A glutamate on one of the target's helices sits at the center of this site, with side chains from three binder helices gathered around it. The target is a NadR/Ttd14 AAA domain-containing protein from Pseudomonadota, and the binder is an 88-residue minibinder. All structures and binding effects here are computed, not measured.

Target sequence: MSCMIGITGTHSSGKSTFFEEVRELAQARGLKVGRVADVATRCREAGFPILRDHTFDSTLWIMSSVIRAELESALVHDLVLVDRPVSDAIGYLEAALQVSGRTITADERHYLYTLVGMHSSRYALLFKTNLDLSIPLGEGRDPDVEFRIQADKHITRSLSELGIRTLDPRSPESASTIRALLDRMAAAA

Starting binder: GRRERIRRLLGELRERFAGRPEAAPILDAFADLIDVIYELYDRDRASPRYQAALHQYFNAENALIHLRPGDAEAERRFDALHDALFNR

Predicted starting complex, target first:
Amino acid sequence: MSCMIGITGTHSSGKSTFFEEVRELAQARGLKVGRVADVATRCREAGFPILRDHTFDSTLWIMSSVIRAELESALVHDLVLVDRPVSDAIGYLEAALQVSGRTITADERHYLYTLVGMHSSRYALLFKTNLDLSIPLGEGRDPDVEFRIQADKHITRSLSELGIRTLDPRSPESASTIRALLDRMAAAA
Amino acid sequence: GRRERIRRLLGELRERFAGRPEAAPILDAFADLIDVIYELYDRDRASPRYQAALHQYFNAENALIHLRPGDAEAERRFDALHDALFNR
């Protein structure tokens, strides 16, 4: 059985280091490790509006692309590391709707939230990065930075609305939890 | 505890929006939606009633934010209210 670990949140600092550490721990135990990368650039390149212009369609494209890549990676790996799992897409959409004053239909929102809620149970562990609190916020900030702050807020909100628990990747409890999971996987192999 | 914090934050929002009379009916609906969500969050988040309330909650919150654009104080109160309602 393949296992998935996700890391959510807009802040990229430390994600690569975290994934590399988990990969090394897993490989030391003889586990094959795959990675699903962020698909937002591919979404934009395909012609979909993203970020503050996110739509129902662009969000669904991102979610389906991530899910497809996860399923494919799981066929050939023991552990799949997922950068920006499906819950991130909800947060970016809600931030875009708030900023622009646009709405989506009740059916559209229900579809996306149901998909995220049901799919997120497939992650054995879900980690969330937080914004660096030392970064000044306020008037005159780059609008792209302000949007990322809003997206991070909405990612956090969507997780709590759906009752999805996350771990802080920097905590000592996270390190012990990861090692215990990897030990169980190796013993079962 | 939680109910009292929610009640206090709604009162603070009503005060902040007092100069915008069009906000009053939106805040009334928002408070009703919060009651539905509070009742159903732990019991039946999959229900159509919860999902409809959540959808309308987002729309009401966004409408209120746009009545006072750039009001960081109002946004902080909406954030605190969300935390009180959903951080279980």
């Amino acid at each position: 059985m393949s296992c998935m670990i996700g890391i959510t949140g807009t802040h990229s600092s430390g994600k690569s280091t975290f994934f590399e550490e988990v990969r090394e721990l897993a490989q030391a135990r003889g586990l094959k490790v795959g990675r699903v990368a962020d698909v937002a650039t591919r979404c934009r390149e395909a012609g979909f509006p993203i970020l503050r212009d996110h739509t129902f369609d662009s969000t669904l494209w991102i979610m389906s692309s991530v899910i497809r890549a996860e399923l494919e990676s799981a066929l050939v790996h023991d552990l799949v590391l997922v950068d920006r799992p499906v819950s991130d897409a909800i947060g970016y959409l809600e931030a875009a709707l708030q900023v622009s004053g646009r709405t989506i239909t009740a059916d559209e929102r229900h579809y996306l939230y149901t998909l995220v809620g049901m799919h997120s149970s497939r992650y054995a562990l879900l980690f969330k990065t937080n914004l660096d609190l030392s970064i000044p916020l306020g008037e005159g900030r780059d609008p792209d930075v302000e949007f990322r702050i809003q997206a991070d807020k909405h990612i956090t909100r969507s997780l709590s609305e759906l009752g999805i628990r996350t771990l802080d990747p920097r905590s000592p409890e996270s390190a012990s939890t990861i090692r215990a999971l990897l030990d169980r996987m190796a013993a079962a192999a | 505890g939680r109910r009292e914090r929610i009640r206090r934050l709604l009162g603070e929002l009503r005060e902040r929006f007092a100069g915008r009379p069009e906000a009053a009916p939106i805040l009334d609906a928002f408070a009703d939606l919060i009651d539905v969500i509070y009742e159903l969050y732990d019991r039946d988040r999959a229900s159509p009633r919860y999902q409809a309330a959540l959808h309308q909650y987002f729309n009401a919150e966004n409408a209120l934010i746009h009545l006072r654009p750039g009001d960081a104080e109002a946004e902080r109160r909406f954030d605190a209210l969300h935390d009180a309602l959903f951080n279980r």

The glutamate is target Glu161. Binder Tyr41, Leu54, Phe58, His82 and Phe86 rest against it, while Tyr50 hydrogen bonds to its backbone. Binder Glu61 and Asp79 form salt bridges with target Arg157 and Lys153, respectively, and the binder's third helix also spans target Gln98, Arg109 and His110.

In the model, Glu61Tyr/Asn62Leu renders the binder far less sticky toward the target than the starting design. The mutations remove the third helix's charge pair with target Arg157 and the amide lying against target Gln98. No reliable bound arrangement emerges, and either loss could be responsible.

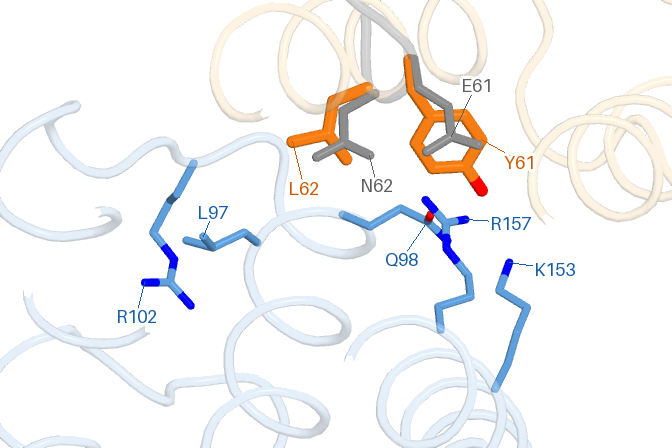
Glu61Tyr/Asn62Leu overlaid on the earlier pose, with old side chains gray, new ones orange, and target Leu97, Gln98, Arg102, Lys153 and Arg157 blue. Dashes in these pictures mark polar contacts in a single prediction; the discussion ignores those that don't recur across predictions.

For Glu75Trp, the model expects binding to fall sharply. Binder Glu75, on the fourth helix, only grazes target Gln150, yet the mutant cannot be placed with confidence. So slight a contact does not explain the drop, though the indole's bulk or the lost charge may matter.

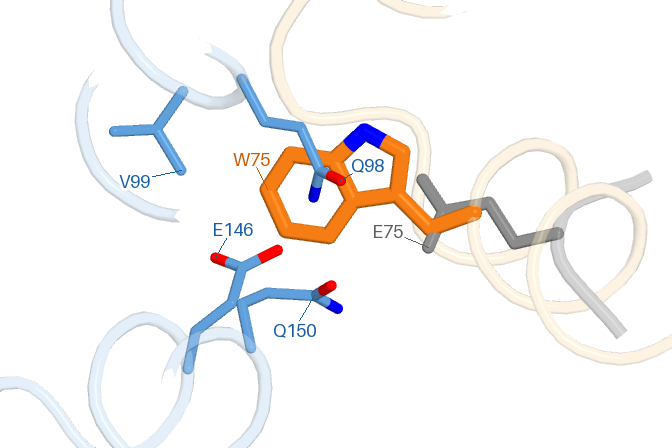
Glu75Trp beside target Gln98, Val99, Glu146 and Gln150.

Swap in Glu61Tyr/Asp79Ser and the design ends up a much weaker binder by prediction. The carboxylates that pair with target Arg157 and Lys153 are both gone, and the docking becomes uncertain. This basic patch probably needs acidic partners, although neither mutation is tested alone.

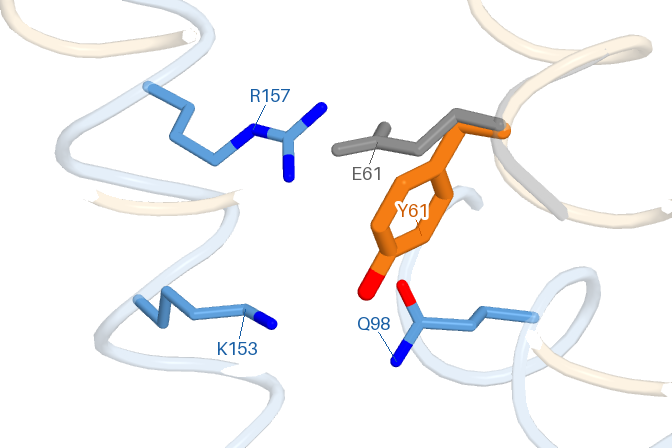
Glu61Tyr superimposed on the earlier pose, near target Gln98, Lys153 and Arg157.

Mutant Glu75Gln/Phe86Tyr gives predicted affinity parity with the starting design, which remains the best design so far. On the fourth helix, binder Tyr86 lies against target Ser160 and Glu161 just as phenylalanine does, suggesting room for the hydroxyl. Binder Gln75 trades a faint touch on target Gln150 for faint ones on Gln98 and Lys153.

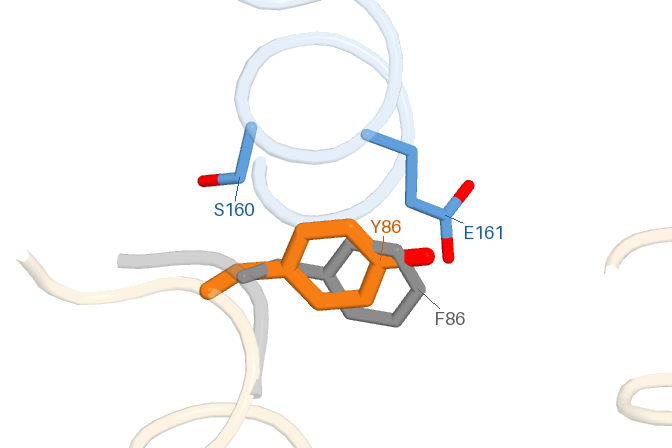
Phe86Tyr with target Ser160 and Glu161.

Should the binder carry Asn62Asp/Phe86Asn, its affinity for the target is expected to fall steeply. A charge replaces the neutral amide beside target Gln98, and a small polar group replaces the ring covering target Ser160 and Glu161. Either could be costly, but the modelled complex is too uncertain to show new contacts.

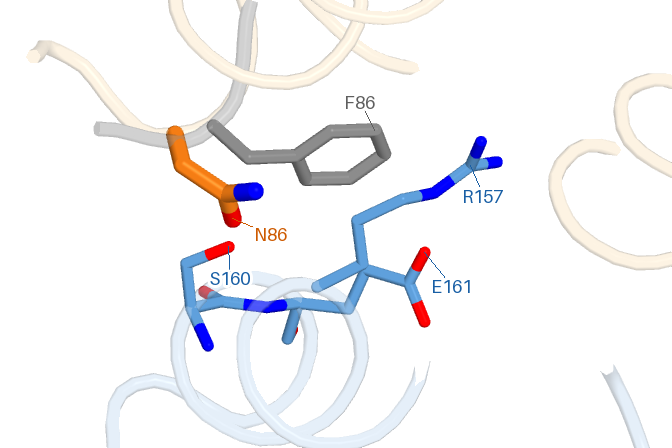
Phe86Asn laid over the earlier pose, with target Arg157, Ser160 and Glu161.

Flagging His82Asp/Phe86Ser: probably far looser, as modelled, than the best design so far. Binder His82, on the fourth helix, hydrogen bonds to target Arg157 and Glu161. Aspartate there may repel the glutamate, while serine gives up most of the packing surface at binder position 86. The mutant finds no dependable placement.

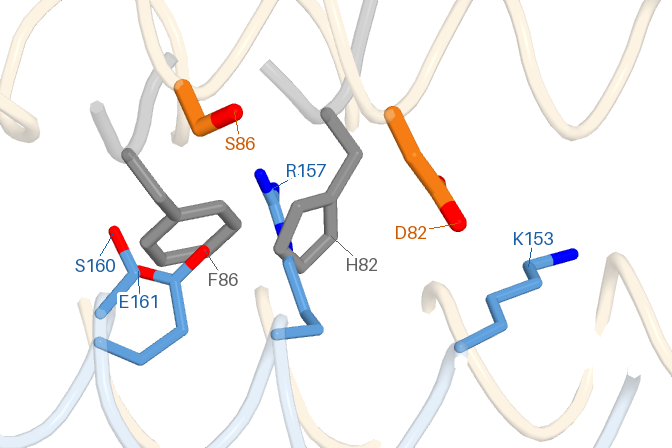
His82Asp/Phe86Ser facing target Lys153, Arg157, Ser160 and Glu161.

As computed, Asn59Tyr renders the binder less sticky toward the target. Binder Asn59, on the third helix, just brushes target Thr103 and Arg109, whereas tyrosine settles against Thr103 in a target loop. The added packing does not account for the decline; perhaps a large ring fits this polar edge poorly.

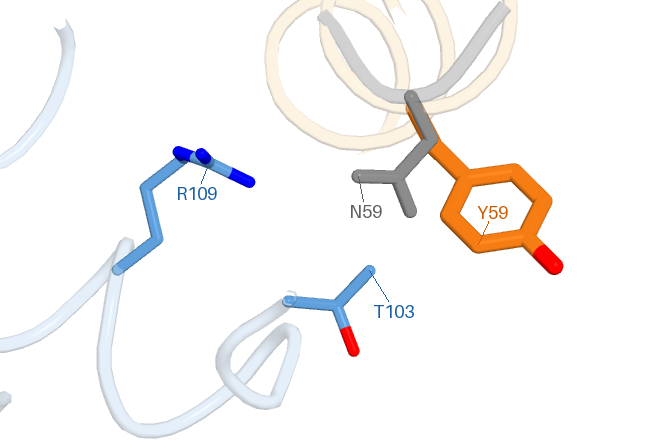
Asn59Tyr next to target Thr103 and Arg109.

For His55Thr/Asn59Thr, the model expects binding to drop a long way. Binder His55, on the third helix, leans on target Ala106 and Arg109 and hydrogen bonds to the arginine. Two β-branched threonines a turn apart may shorten the binder's reach or weaken its helix, but there is no trustworthy complex to check this against.

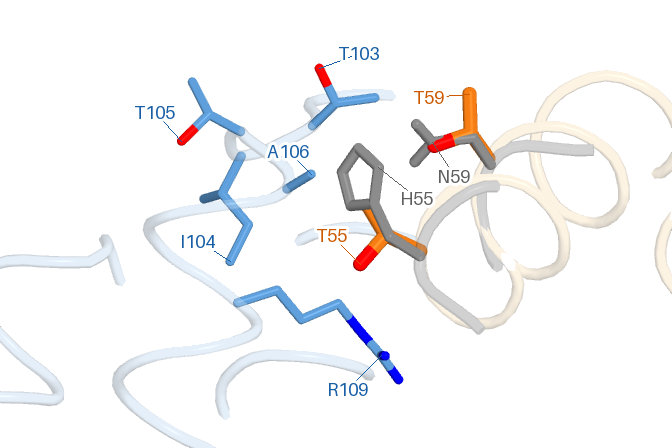
His55Thr/Asn59Thr alongside target Thr103, Ile104, Thr105, Ala106 and Arg109.

Swap in Tyr41Leu and the prediction is a weaker binder. From the second helix, binder Tyr41 hydrogen bonds to the backbone of target Ser160 and rests on Glu161. Leucine, shorter and without a hydroxyl, keeps no lasting contact. New hydrogen bonds from binder Arg45 to the target Glu161 backbone and from binder Asn87 to target Ser160 apparently fail to compensate.

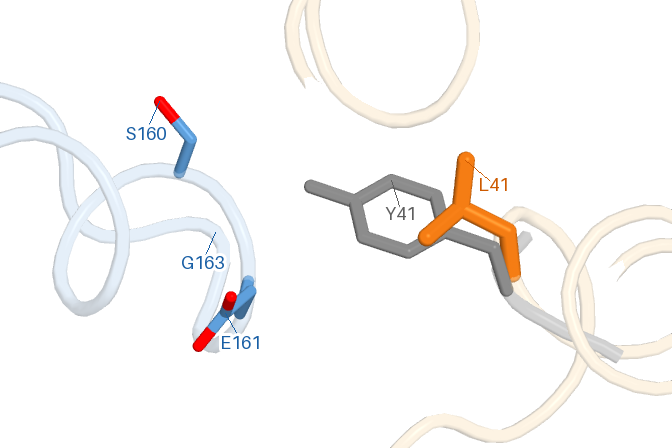
Tyr41Leu near target Ser160, Glu161 and Gly163.

Mutant His55Tyr/His82Gln gives a large predicted affinity loss. It replaces both the histidine bonded to target Arg109 and the one bonded to target Arg157 and Glu161, and the binding mode is left unresolved. Tyrosine and glutamine can also hydrogen bond, so size and geometry may matter at one or both positions.

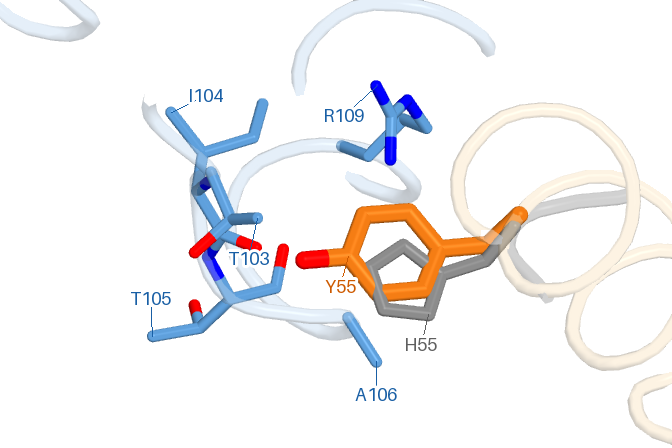
His55Tyr overlaid on the earlier pose, with target Thr103, Ile104, Thr105, Ala106 and Arg109.

Should the binder carry His55Asp/Asn62Gln, its computed affinity falls heavily. Aspartate could in principle pair with target Arg109, but it lacks the ring that lies against that residue and Ala106. Glutamine lengthens the side chain beside target Gln98. Without a credible bound structure, the cause stays open.

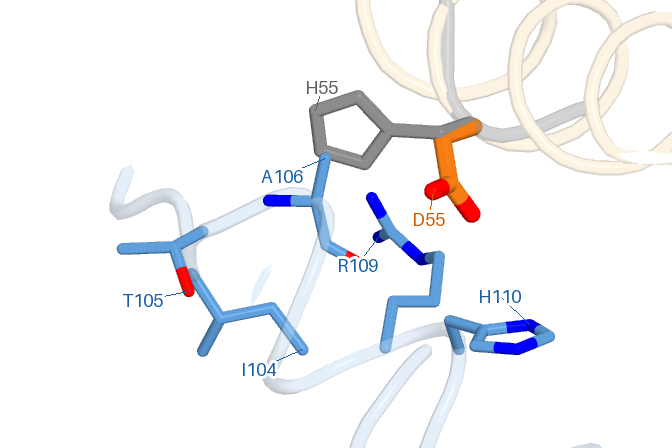
His55Asp set onto the earlier pose, near target Ile104, Thr105, Ala106, Arg109 and His110.

Flagging Asn59His/Phe86Gly: predicted to be much looser than the best design so far. Histidine adds bulk near target Thr103 and Arg109. Glycine removes the side chain that meets target Ser160 and Glu161, and it tends to loosen helices. Both may contribute, and the model settles on no convincing fit.

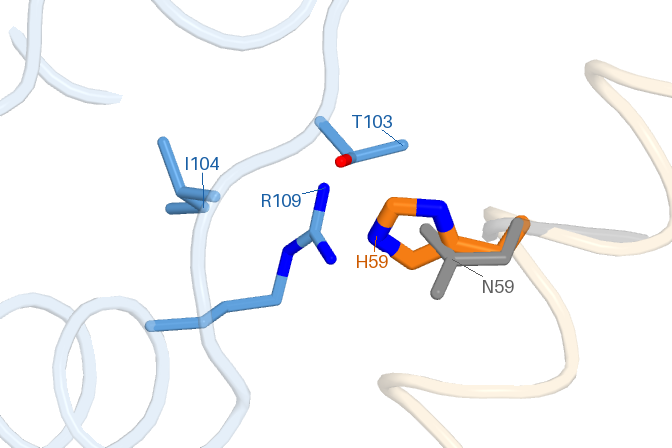
Asn59His superimposed on the earlier pose, beside target Thr103, Ile104 and Arg109.

In the prediction, Phe58Ile/Phe86Leu renders the binder stickier toward the target. Binder Phe58, on the third helix, touches target Arg109, Tyr113 and Glu161, of which isoleucine keeps only Arg109. Binder Leu86 stays on target Glu161 but leaves Ser160. Meanwhile, binder Asn59 gains a hydrogen bond to target Arg109, and the backbone of binder Arg88 gains one to target Arg165. The smaller side chains may let the helices seat better, though neither can take the credit alone. Both mutations carry forward.

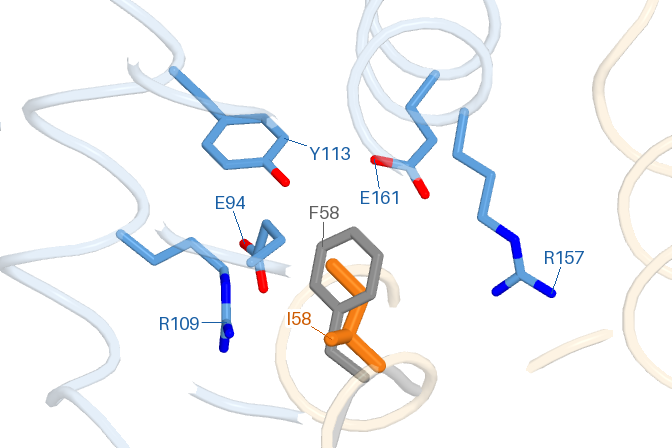
Phe58Ile among target Glu94, Arg109, Tyr113, Arg157 and Glu161.

For Leu33Ala/Ile58His, the model expects binding to rise. Binder His58 keeps the contact with target Arg109, adds packing against Glu94 and Glu161, and hydrogen bonds to Glu161. A polar ring plausibly suits these charged surroundings better than a hydrocarbon. Binder position 33, on the second helix, has no persistent target contact before or after, but an indirect effect is possible. Binder Arg45 now meets target Gly163, while the bond from binder Arg88 to target Arg165 disappears. This mutant becomes the best design so far.

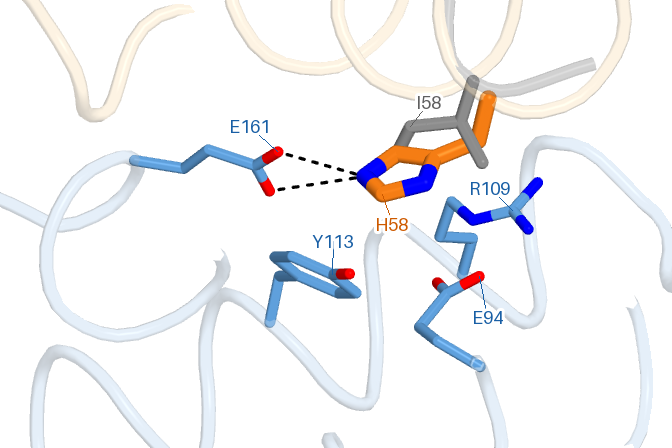
Ile58His with target Glu94, Arg109, Tyr113 and Glu161.

Swap in Gln51Phe and the design ends up a stronger binder in the model. Binder Gln51, early in the third helix, lies against target His110 alone, whereas phenylalanine also reaches Tyr113 and Leu162. Covering this aromatic and aliphatic patch likely outweighs what binder Arg45 loses, namely its packing on target Leu162 and its hydrogen bond to that residue's backbone. The mutation is kept.

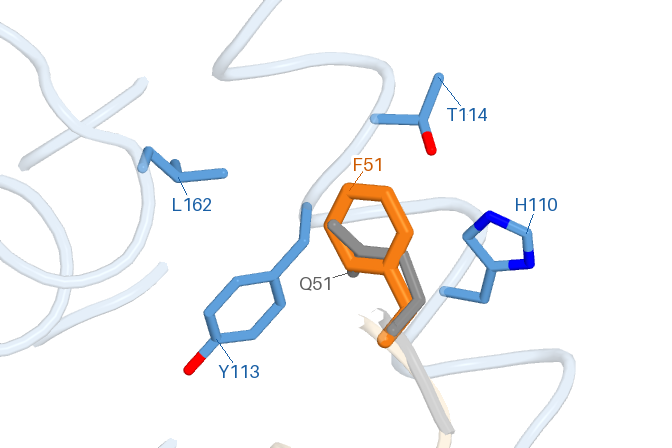
Gln51Phe facing target His110, Tyr113, Thr114 and Leu162.

Mutant Tyr41His/Arg45Asn comes out at about parity in predicted affinity. Binder His41 gives up tyrosine's hold on target Ser160 and Glu161, and loop residue Asn45, like the arginine, only skims target Glu161, Leu162 and Gly163. Binder His58 also stops packing against target Glu161. New contacts from binder Pro48 to target His110 and binder Phe51 to target Thr114 may offset these losses. The pair is not carried forward.

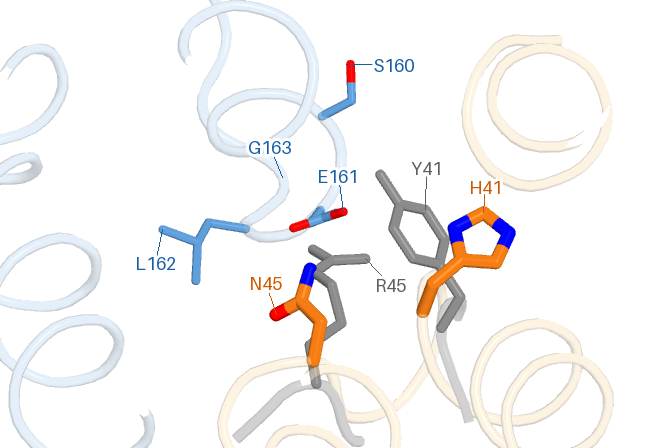
Tyr41His/Arg45Asn near target Ser160, Glu161, Leu162 and Gly163.

Should the binder carry His55Thr/Glu61Gln, its affinity is predicted to fall below that of the best design so far. Binder Thr55 retains target Ala106 and Arg109, hydrogen bond included, but loses Thr105. Binder Gln61 reduces the salt bridge with target Arg157 to a hydrogen bond. Binder His58 and His82 lose their packing on target Glu161, and binder Asn59 loses its bond to target Arg109. Fresh contacts from binder Pro48, Asn59 and His66 to target His110, Thr103 and Val99, respectively, seem too little to repay a loosened center.

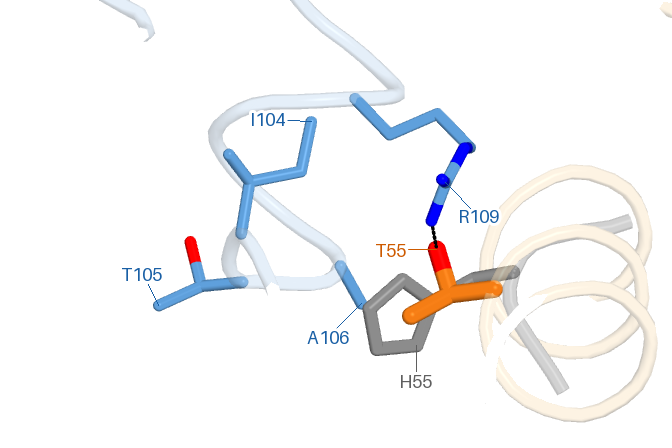
His55Thr beside target Ile104, Thr105, Ala106 and Arg109.

The best design overall is Leu33Ala/Gln51Phe/Phe58His/Phe86Leu relative to the start. Its predicted binding is far better than the starting design's, and its interface is modelled with confidence.

Final binder: GRRERIRRLLGELRERFAGRPEAAPILDAFADAIDVIYELYDRDRASPRYFAALHQYHNAENALIHLRPGDAEAERRFDALHDALLNR

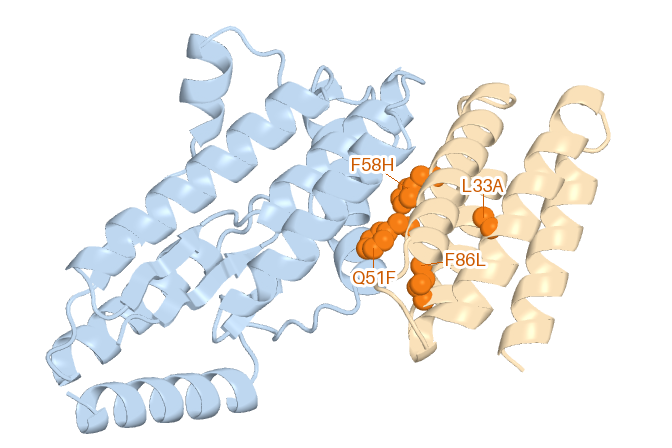
The whole final complex, with the target pale blue, the binder pale orange and the side chains that differ from the start as orange spheres.

The predictions favor a binder that surrounds target Glu161 with both packing and hydrogen bonds. Binder His58 and His82 bond to it, Tyr50 holds its backbone, and Tyr41, Leu54 and Leu86 close in around it. Beside this center they favor an aromatic ring at binder position 51, over target His110, Tyr113 and Leu162, the one predicted gain traced to a single mutation. They also favor keeping acids at binder positions 61 and 79 opposite target Arg157 and Lys153, binder His55 and Asn59 on target Arg109, and binder Asn62, Ile65 and His66 around target Gln98.

On the binder, single mutants argue against tryptophan at 75, tyrosine at 59 and leucine at 41, although histidine at 41 is tolerated alongside Arg45Asn. With less certainty, because the mutations come in pairs, the predictions disfavor replacing His55, Asn62 or His82, or removing the charge at 61 or 79. At binder position 86 they accept leucine or an aromatic ring, and point away from asparagine, serine and glycine.